# Nanobody substitutions against a Gemmata DUF2190 family protein

The target is a DUF2190 family protein from Gemmata: MPFEARFLHGAPVMVDHTPGSAIAAGTVVITNDTPRVAHLDIPASTLGALASGGGVYEMVGDGAIAADKKVYWDDVNNKVTLTASTNKIFGVTVTACAANNGLCQVRHDPGA

Starting nanobody binder, numbered sequentially along the chain: EVQLVESGGGLVQPGGSLTLSCAASGFAFRLKNMAWYRQAPGKKRELVAGIDSGGATDYMDSVKGRFTISRDNAKNSVYLQMNSLRAEDTAVYYCARVSDFYGDLDEYTHWGQGTLVTVSS

Predicted starting complex, target first:
Amino acid sequence: MPFEARFLHGAPVMVDHTPGSAIAAGTVVITNDTPRVAHLDIPASTLGALASGGGVYEMVGDGAIAADKKVYWDDVNNKVTLTASTNKIFGVTVTACAANNGLCQVRHDPGA
Amino acid sequence: EVQLVESGGGLVQPGGSLTLSCAASGFAFRLKNMAWYRQAPGKKRELVAGIDSGGATDYMDSVKGRFTISRDNAKNSVYLQMNSLRAEDTAVYYCARVSDFYGDLDEYTHWGQGTLVTVSS
Repeated sequence: MPFEARFLHGAPVMVDHTPGSAIAAGTVVITNDTPRVAHLDIPASTLGALASGGGVYEMVGDGAIAADKKVYWDDVNNKVTLTASTNKIFGVTVTACAANNGLCQVRHDPGA
Repeated sequence: EVQLVESGGGLVQPGGSLTLSCAASGFAFRLKNMAWYRQAPGKKRELVAGIDSGGATDYMDSVKGRFTISRDNAKNSVYLQMNSLRAEDTAVYYCARVSDFYGDLDEYTHWGQGTLVTVSS
């Protein structure tokens, strides 16, 4: 996949971030236990911004997940999942995720 | 499923060269920072070289000028060209997907199985 989270629409709240290593646009980055999304490339040691809620993103789902379900970011396998375990809340599904680990739409809401 | 598969290890004489390859699958490779680590018997696993998603590289001091890390995003692959090999380079070499190769390893680090490099006359 060319992205972990592809921004579709919404009004994201952006927070400052200066990474140690470069972050590519479309990457889900966990900062302070919160999954955030880079909308633009951020070079190493350069002040950039991460989206911290308020957008809808196209993401890979972990098997079949109905719409309107709370999902967590699995940073090992790079998909949203119903399995909490040690994963952090990403948000809530807007569309269902198909059983084939296909793309679905997820509302970014780390407070959900 | 996330997989990292190393290849290219083997036995080589001091002063020789090897190219290690790491084939990655199951994740958005171009977005991730990649690194080579090595572990010699009785020693801690140590960073050898890293390459970030933007292509910037860094090396441990003892391999600078001898080793080159590179990536090919079209092939989902990371390479380590090792020249002027020395006995102290003998180790199992691991390809890793990392959050930040300058920081401590964390629970998000994913490891390959490793490939053995032996430098011996």

All structures and outcomes here are computed, and none rests on a measurement.

## Round 1: D52→N

D52→N in CDR2 reduces predicted binding relative to the starting design, which remains the template, the best design so far. The aspartate rests against target A22 and hydrogen-bonds to its backbone. Asparagine has a similar shape without the charge, but the variant cannot be placed reliably, so the cause is unclear.

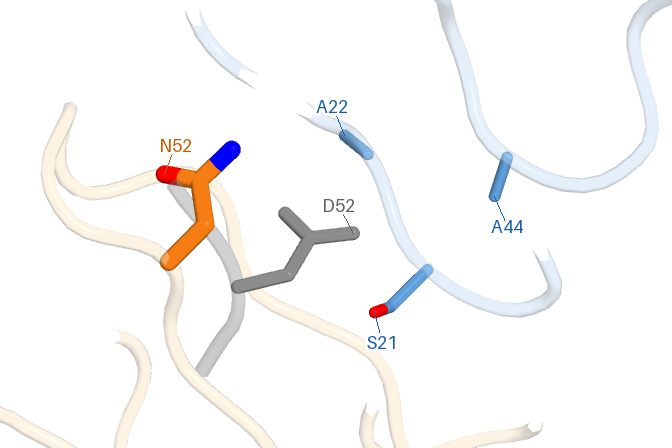
Binder D52→N beside target S21, A22 and A44, with the old side chain gray, the new one orange and target residues blue. In every panel, a dashed line is a polar contact in that particular model; some don't hold up in repeat predictions, and the text doesn't count them.

## Round 2: A28→Y and R97→L

With A28→Y in CDR1 and R97→L in CDR3, the modelled interaction gets weaker. Binder A28 only grazes target M1 and F3, whereas R97 hydrogen-bonds to target N78 and the backbone of D75 and V76. A leucine side chain cannot make those bonds, a plausible cost, though the variant has no dependable binding geometry to inspect.

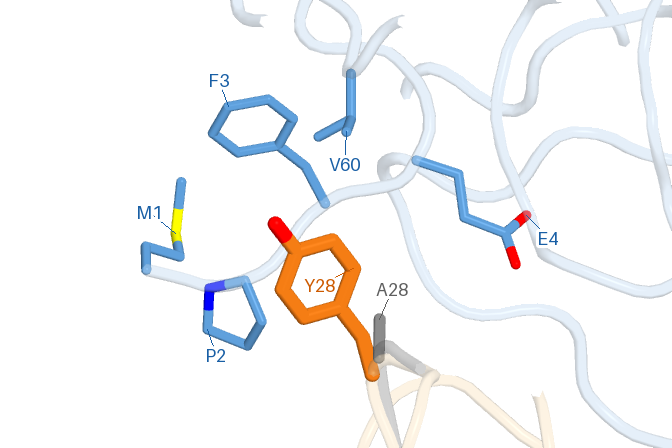
Binder A28→Y near target M1, P2, F3, E4 and V60.

## Round 3: R30→N and D100→Y

Pairing R30→N in CDR1 with D100→Y in CDR3 is computed to be unfavorable. In the template, R30 hydrogen-bonds to the backbone of target P2, and D100 to target S21. Either bond could be disrupted, but the new complex is too uncertain to tell.

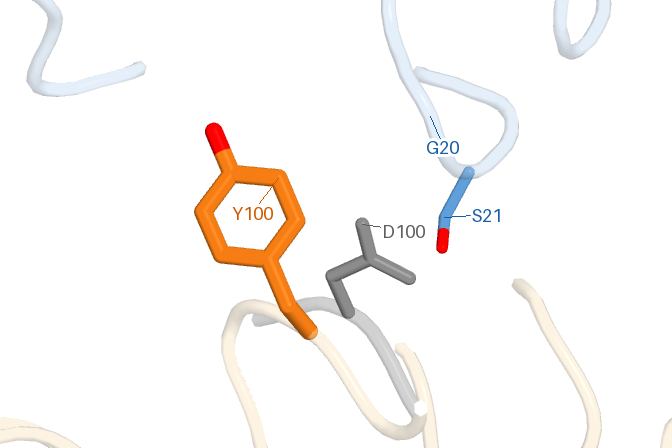
Binder D100→Y beside target G20 and S21.

## Round 4: A28→W and R97→T

A28→W together with R97→T is predicted to be damaging, and no convincing complex emerges. Threonine is polar but probably too short to reach the target's D75–N78 loop as arginine does. As in round 2, removing the arginine cannot be separated from adding bulk at binder position 28.

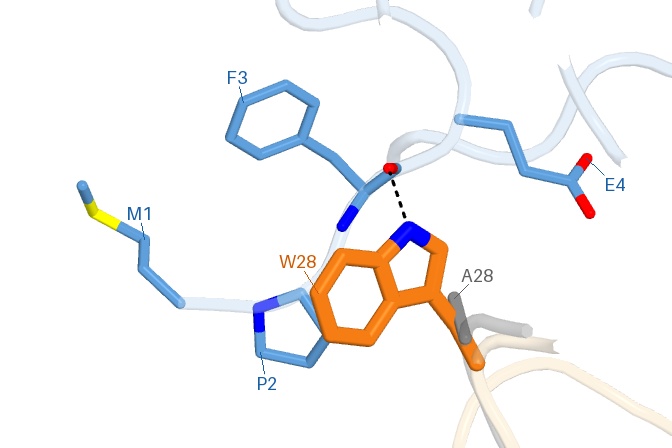
Binder A28→W near target M1, P2, F3 and E4.

## Round 5: K32→N and D100→L

Predicted binding is reduced by K32→N in CDR1 combined with D100→L. Neutral asparagine cannot keep the lysine's salt bridge to target E4, and leucine lacks the oxygens with which aspartate bonds to target S21. Either loss may matter, but the variant's placement is unreliable.

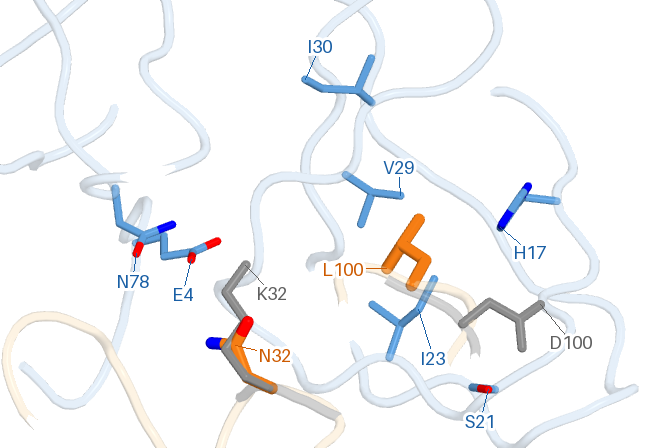
Binder K32→N and D100→L, overlaid on the earlier design's pose, with target E4, S21, V29, I30 and N78.

## Round 6: K32→R

K32→R makes the modelled interaction much stronger, and the variant becomes the template. Arginine keeps the salt bridge to target E4, adds another to D75 and hydrogen-bonds to the backbone of V28 in a target strand. Its broad guanidinium group probably lets it join partners that lysine cannot span.

Elsewhere, binder E1 and V2 gain backbone hydrogen bonds to target N77 and V76, respectively. Binder S53 loses its bond to target A22, and R97 its bond to target V76.

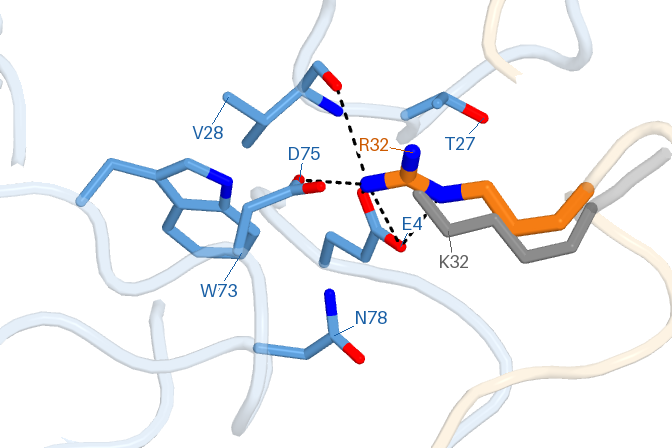
Binder K32→R among target E4, T27, V28, W73, D75 and N78.

## Round 7: D52→E

D52→E leaves predicted binding essentially unchanged, and the template keeps aspartate. Glutamate makes the same contacts, lying against target S21 and A22 and bonding to the A22 backbone. Taken with round 1, this suggests that charge matters more than length here, although the templates differ and no salt bridge accounts for it.

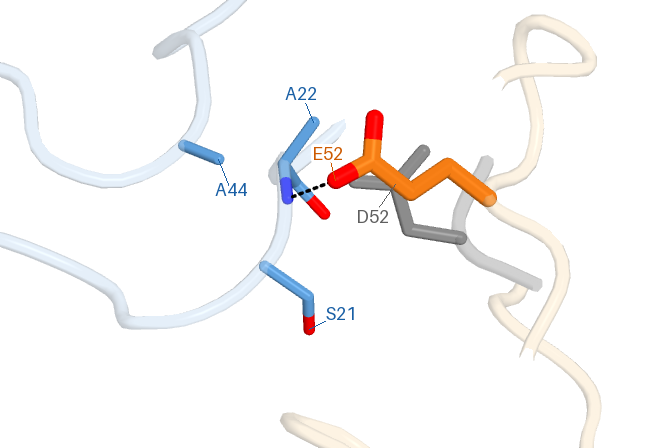
Binder D52→E beside target S21, A22 and A44.

## Round 8: N33→S and D100→Y

The combination of N33→S in CDR1 and D100→Y is computed to be unfavorable. In the template, N33 hydrogen-bonds to the backbone of target A22, while D100 nestles against target G20 and S21, bonding to their backbone and the serine side chain. The replacements merely brush S21, so the grip on this target loop appears to loosen at both positions.

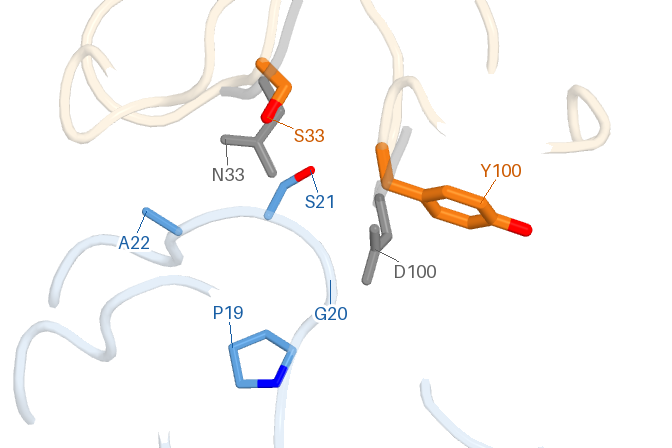
Binder N33→S and D100→Y along target P19, G20, S21 and A22.

## Round 9: L31→Y and D100→E

The modelled interaction gets much weaker with L31→Y in CDR1 and D100→E. Tyrosine, like leucine, touches target F3, E4 and A24, and glutamate keeps the hydrogen bonds to target G20 and S21, losing only the packing against S21. These local contacts hardly explain the drop. The larger side chains may shift the binder, since its E1, V2 and N33 lose hydrogen bonds while S53 and R97 regain theirs.

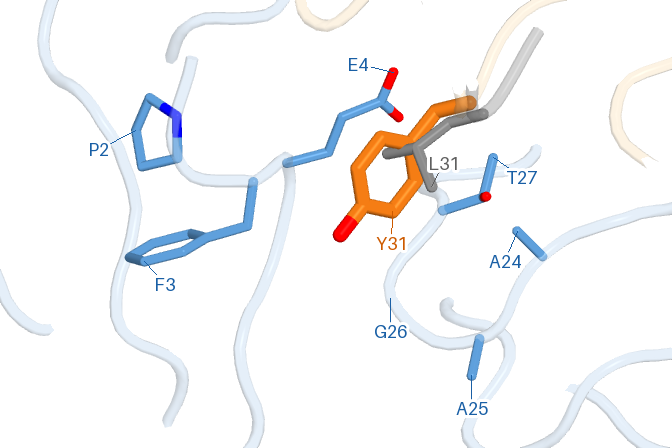
Binder L31→Y among target P2, F3, E4, A24 and A25.

## Round 10: D100→L

On its own, D100→L is predicted to be severely damaging. Leucine gives up the hydrogen bonds to target G20 and S21 and only skims S21, V29 and I30. Binder R32 also loses its bond to the backbone of target V28. This isolated substitution suggests that the G20–S21 loop needs a polar partner, for which a hydrocarbon of similar size is no replacement.

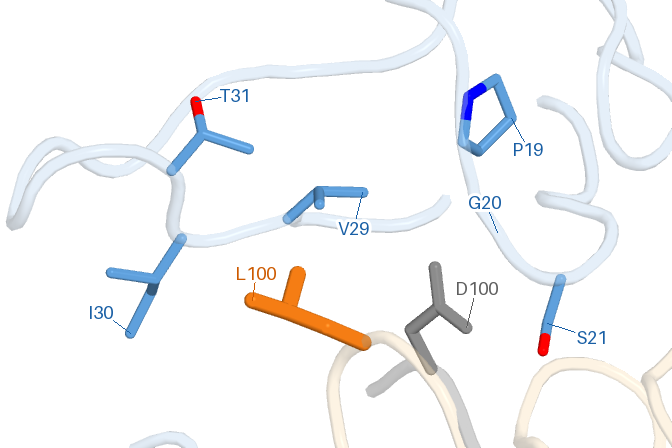
Binder D100→L near target G20, S21, V29 and I30.

## Round 11: R30→Y and R97→A

R30→Y with R97→A sharply reduces predicted binding and leaves no trustworthy model of the complex. In the template, R30 bonds to the backbone of target P2, while R97 forms a salt bridge with target D75 and hydrogen-bonds to its backbone and to N78. Alanine can supply none of this, although the tyrosine may share responsibility.

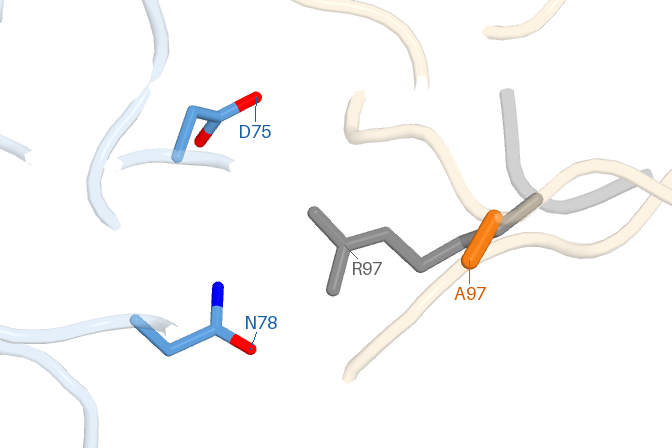
Binder R97→A beside target D75 and N78.

## Round 12: A28→T and G54→F

A28→T with G54→F in CDR2 greatly improves predicted binding, and both enter the template. The old residues scarcely reach the target. Threonine now hydrogen-bonds to the backbone of target M1 and leans on P2, while phenylalanine covers target A22, A24 and D41.

Filling this unused space seems to outweigh the loss of binder L31's contact with target A24 and binder D52's bond to target A22. The share owed to each substitution is unknown.

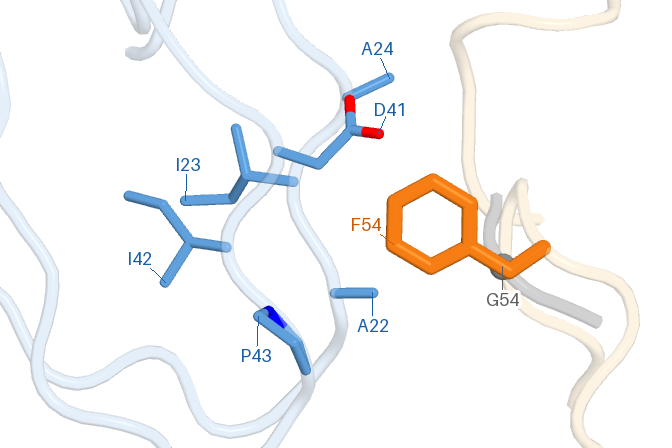
Binder G54→F beside target A22, I23, A24, D41 and P43.

## Round 13: D52→E and E107→R

Combining D52→E with E107→R in CDR3 is computed to be unfavorable. Binder E52 restores a hydrogen bond to the backbone of target A22. Binder E107 sits near the similarly charged target D33, and its replacement bonds to target T86 but approaches the positive K88. One repulsion is thus traded for another, which may offset the new bonds. The neutral result of round 7 points toward the arginine, though on an earlier template.

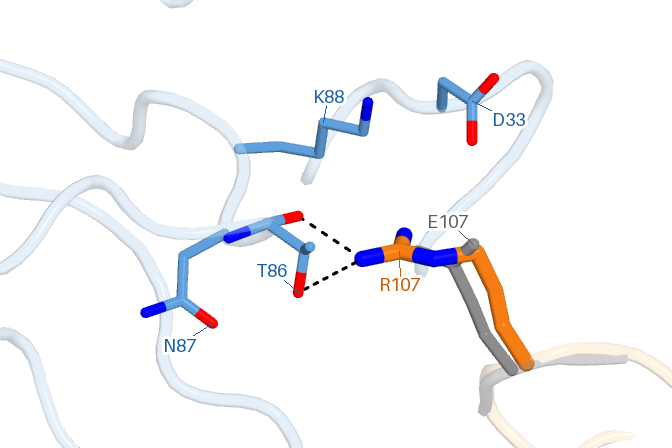
Binder E107→R near target D33, T86, N87 and K88.

## Round 14: D100→Y and E107→H

With D100→Y and E107→H, the modelled interaction gets far weaker. Histidine removes the negative charge near target D33, but tyrosine displaces the carboxylate that holds target G20 and S21. That loss would fit round 10, although this variant's position on the target is unresolved.

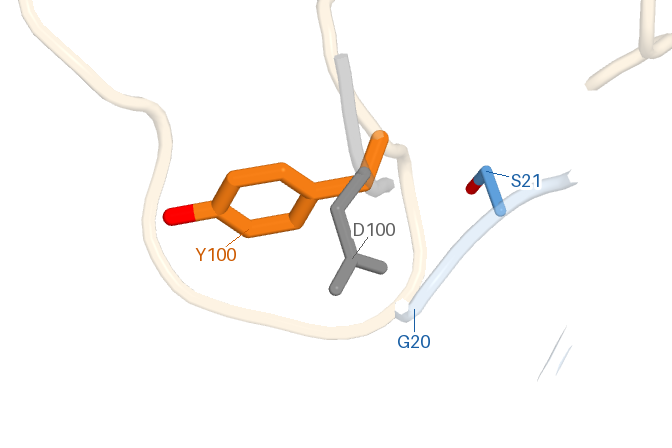
Binder D100→Y next to target G20 and S21.

## Round 15: F54→W and H110→I

F54→W plus H110→I in CDR3 is predicted to be highly damaging. Tryptophan still meets target A22 and D41 but trades A24 for P43. Isoleucine retains the histidine's packing against target V76 without its hydrogen bond to D75. Binder E1 and V2 also lose their backbone bonds to that loop, so the cost could arise at either site.

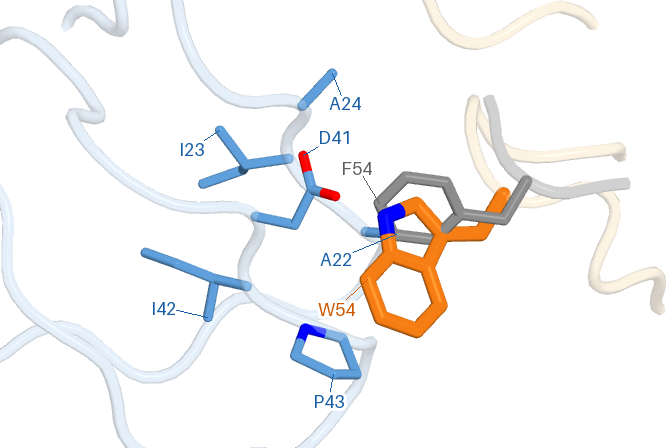
Binder F54→W beside target A22, A24, D41 and P43.

## Round 16: T28→P and Y108→P

Predicted binding is greatly reduced when T28→P accompanies Y108→P in CDR3. Binder P28 loses the threonine's bond to target M1 and lies against target E4 and N78 instead. Binder Y108 covers target I30 and D75, whereas P108 makes no lasting contact. Proline also restricts the backbone and may reshape either loop.

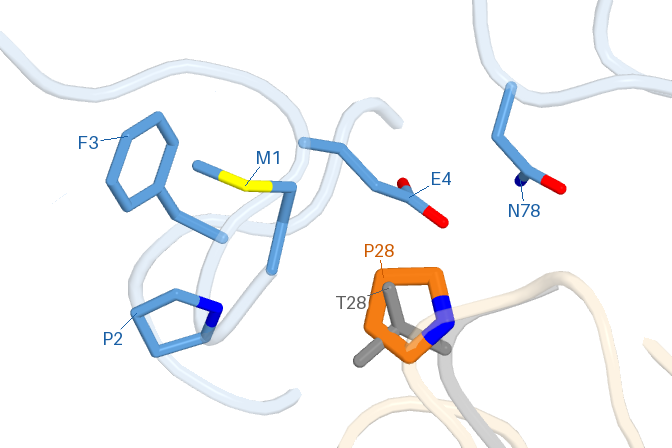
Binder T28→P among target M1, P2, E4 and N78.

## Round 17: F101→L

F101→L in CDR3 is computed to be strongly unfavorable. The binder's backbone hydrogen bond to target S21 survives, but the ring's packing against that serine is gone. Binder V2 and R32 also lose bonds to target V76 and V28, respectively, suggesting that the aromatic ring helps seat the wider interface.

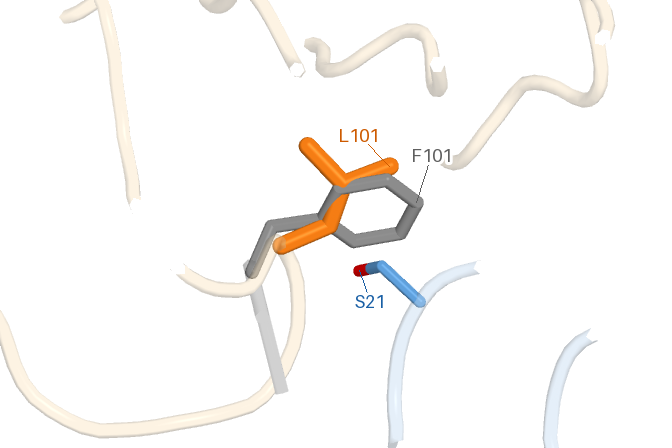
Binder F101→L beside target S21.

## Round 18: T28→W and F101→Y

Together, T28→W and F101→Y are predicted to be advantageous, and both join the template. Tryptophan rests on target P2 without the threonine's bond to M1, and tyrosine preserves the packing and backbone bond to target S21.

The benefit may be indirect and cannot be assigned to either substitution. Binder L31 gains contact with target P2, binder F54 reaches target I23, and binder N33 bonds to target S21, although binder R30 loses its bond to P2.

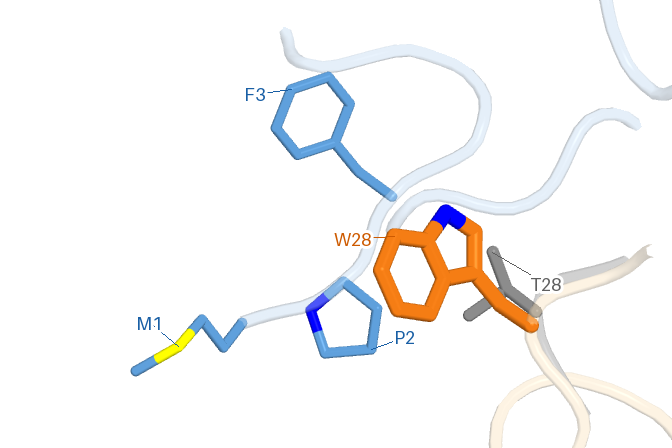
Binder T28→W beside target M1, P2 and F3.

## Round 19: F27→Y

F27→Y in CDR1 makes the modelled interaction weaker, so the template keeps phenylalanine. The old ring has only glancing contact with target N78, and the new one with target P2 and V60. Binder E1 loses its packing against target V76, but binder W28 and Y108 gain contacts, leaving no clear explanation.

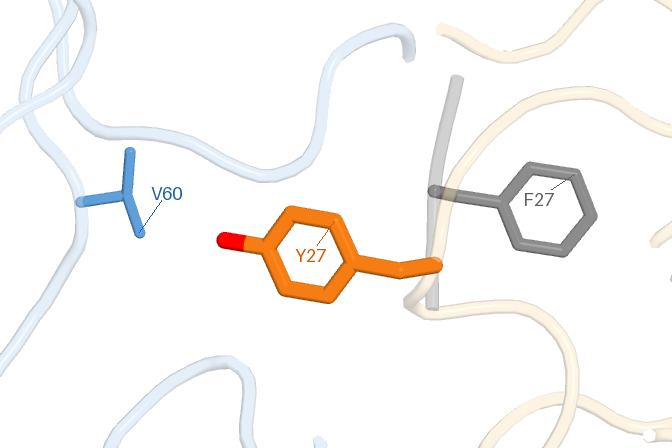
Binder F27→Y near target V60, with the old binder overlaid on the new pose.

## The design with A28→W, K32→R, G54→F and F101→Y

The round 18 template is the best overall, with a confidently modelled interface and predicted binding greatly improved over the start.

Its sequence is: EVQLVESGGGLVQPGGSLTLSCAASGFWFRLRNMAWYRQAPGKKRELVAGIDSFGATDYMDSVKGRFTISRDNAKNSVYLQMNSLRAEDTAVYYCARVSDYYGDLDEYTHWGQGTLVTVSS

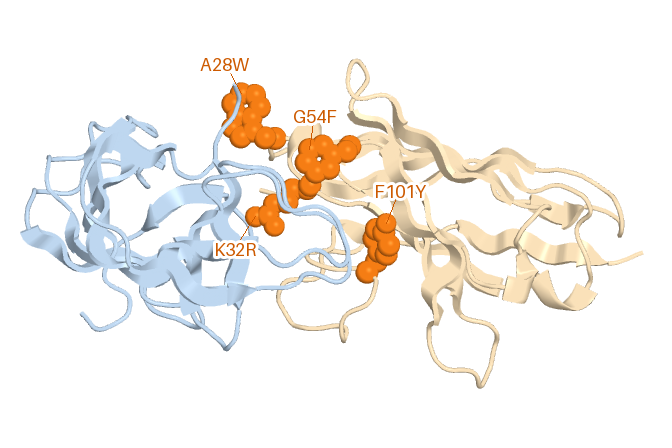
The whole final complex, with the target pale blue, the binder pale orange and side chains that differ from the start as orange spheres.

## What this target wants from a binder

The predictions favor arginines facing the target's acidic residues. The clearest case is binder R32, which links target E4, D75 and the V28 backbone. Binder R97, Y108 and H110 also gather around target D75, while the binder's N-terminal backbone holds V76 and N77. Support for those three side chains comes only from paired substitutions.

Along target G20–A24, the models prefer short polar side chains flanked by rings. Binder D100 and N33 supply hydrogen bonds, position 52 accepts either acid, and position 101 suits phenylalanine or tyrosine. Phenylalanine at binder position 54 covers target A22–A24. At the target's N-terminus, the best design packs W28, R30 and L31 against P2.

The predictions argue against leucine at binder positions 100 and 101, asparagine at 52 and tyrosine at 27, each unfavorable alone. Every variant replacing binder R97 or D100 also fares worse, as does the one with prolines at 28 and 108. Position 107 calls for care with either charge, because target D33 and K88 both lie within reach.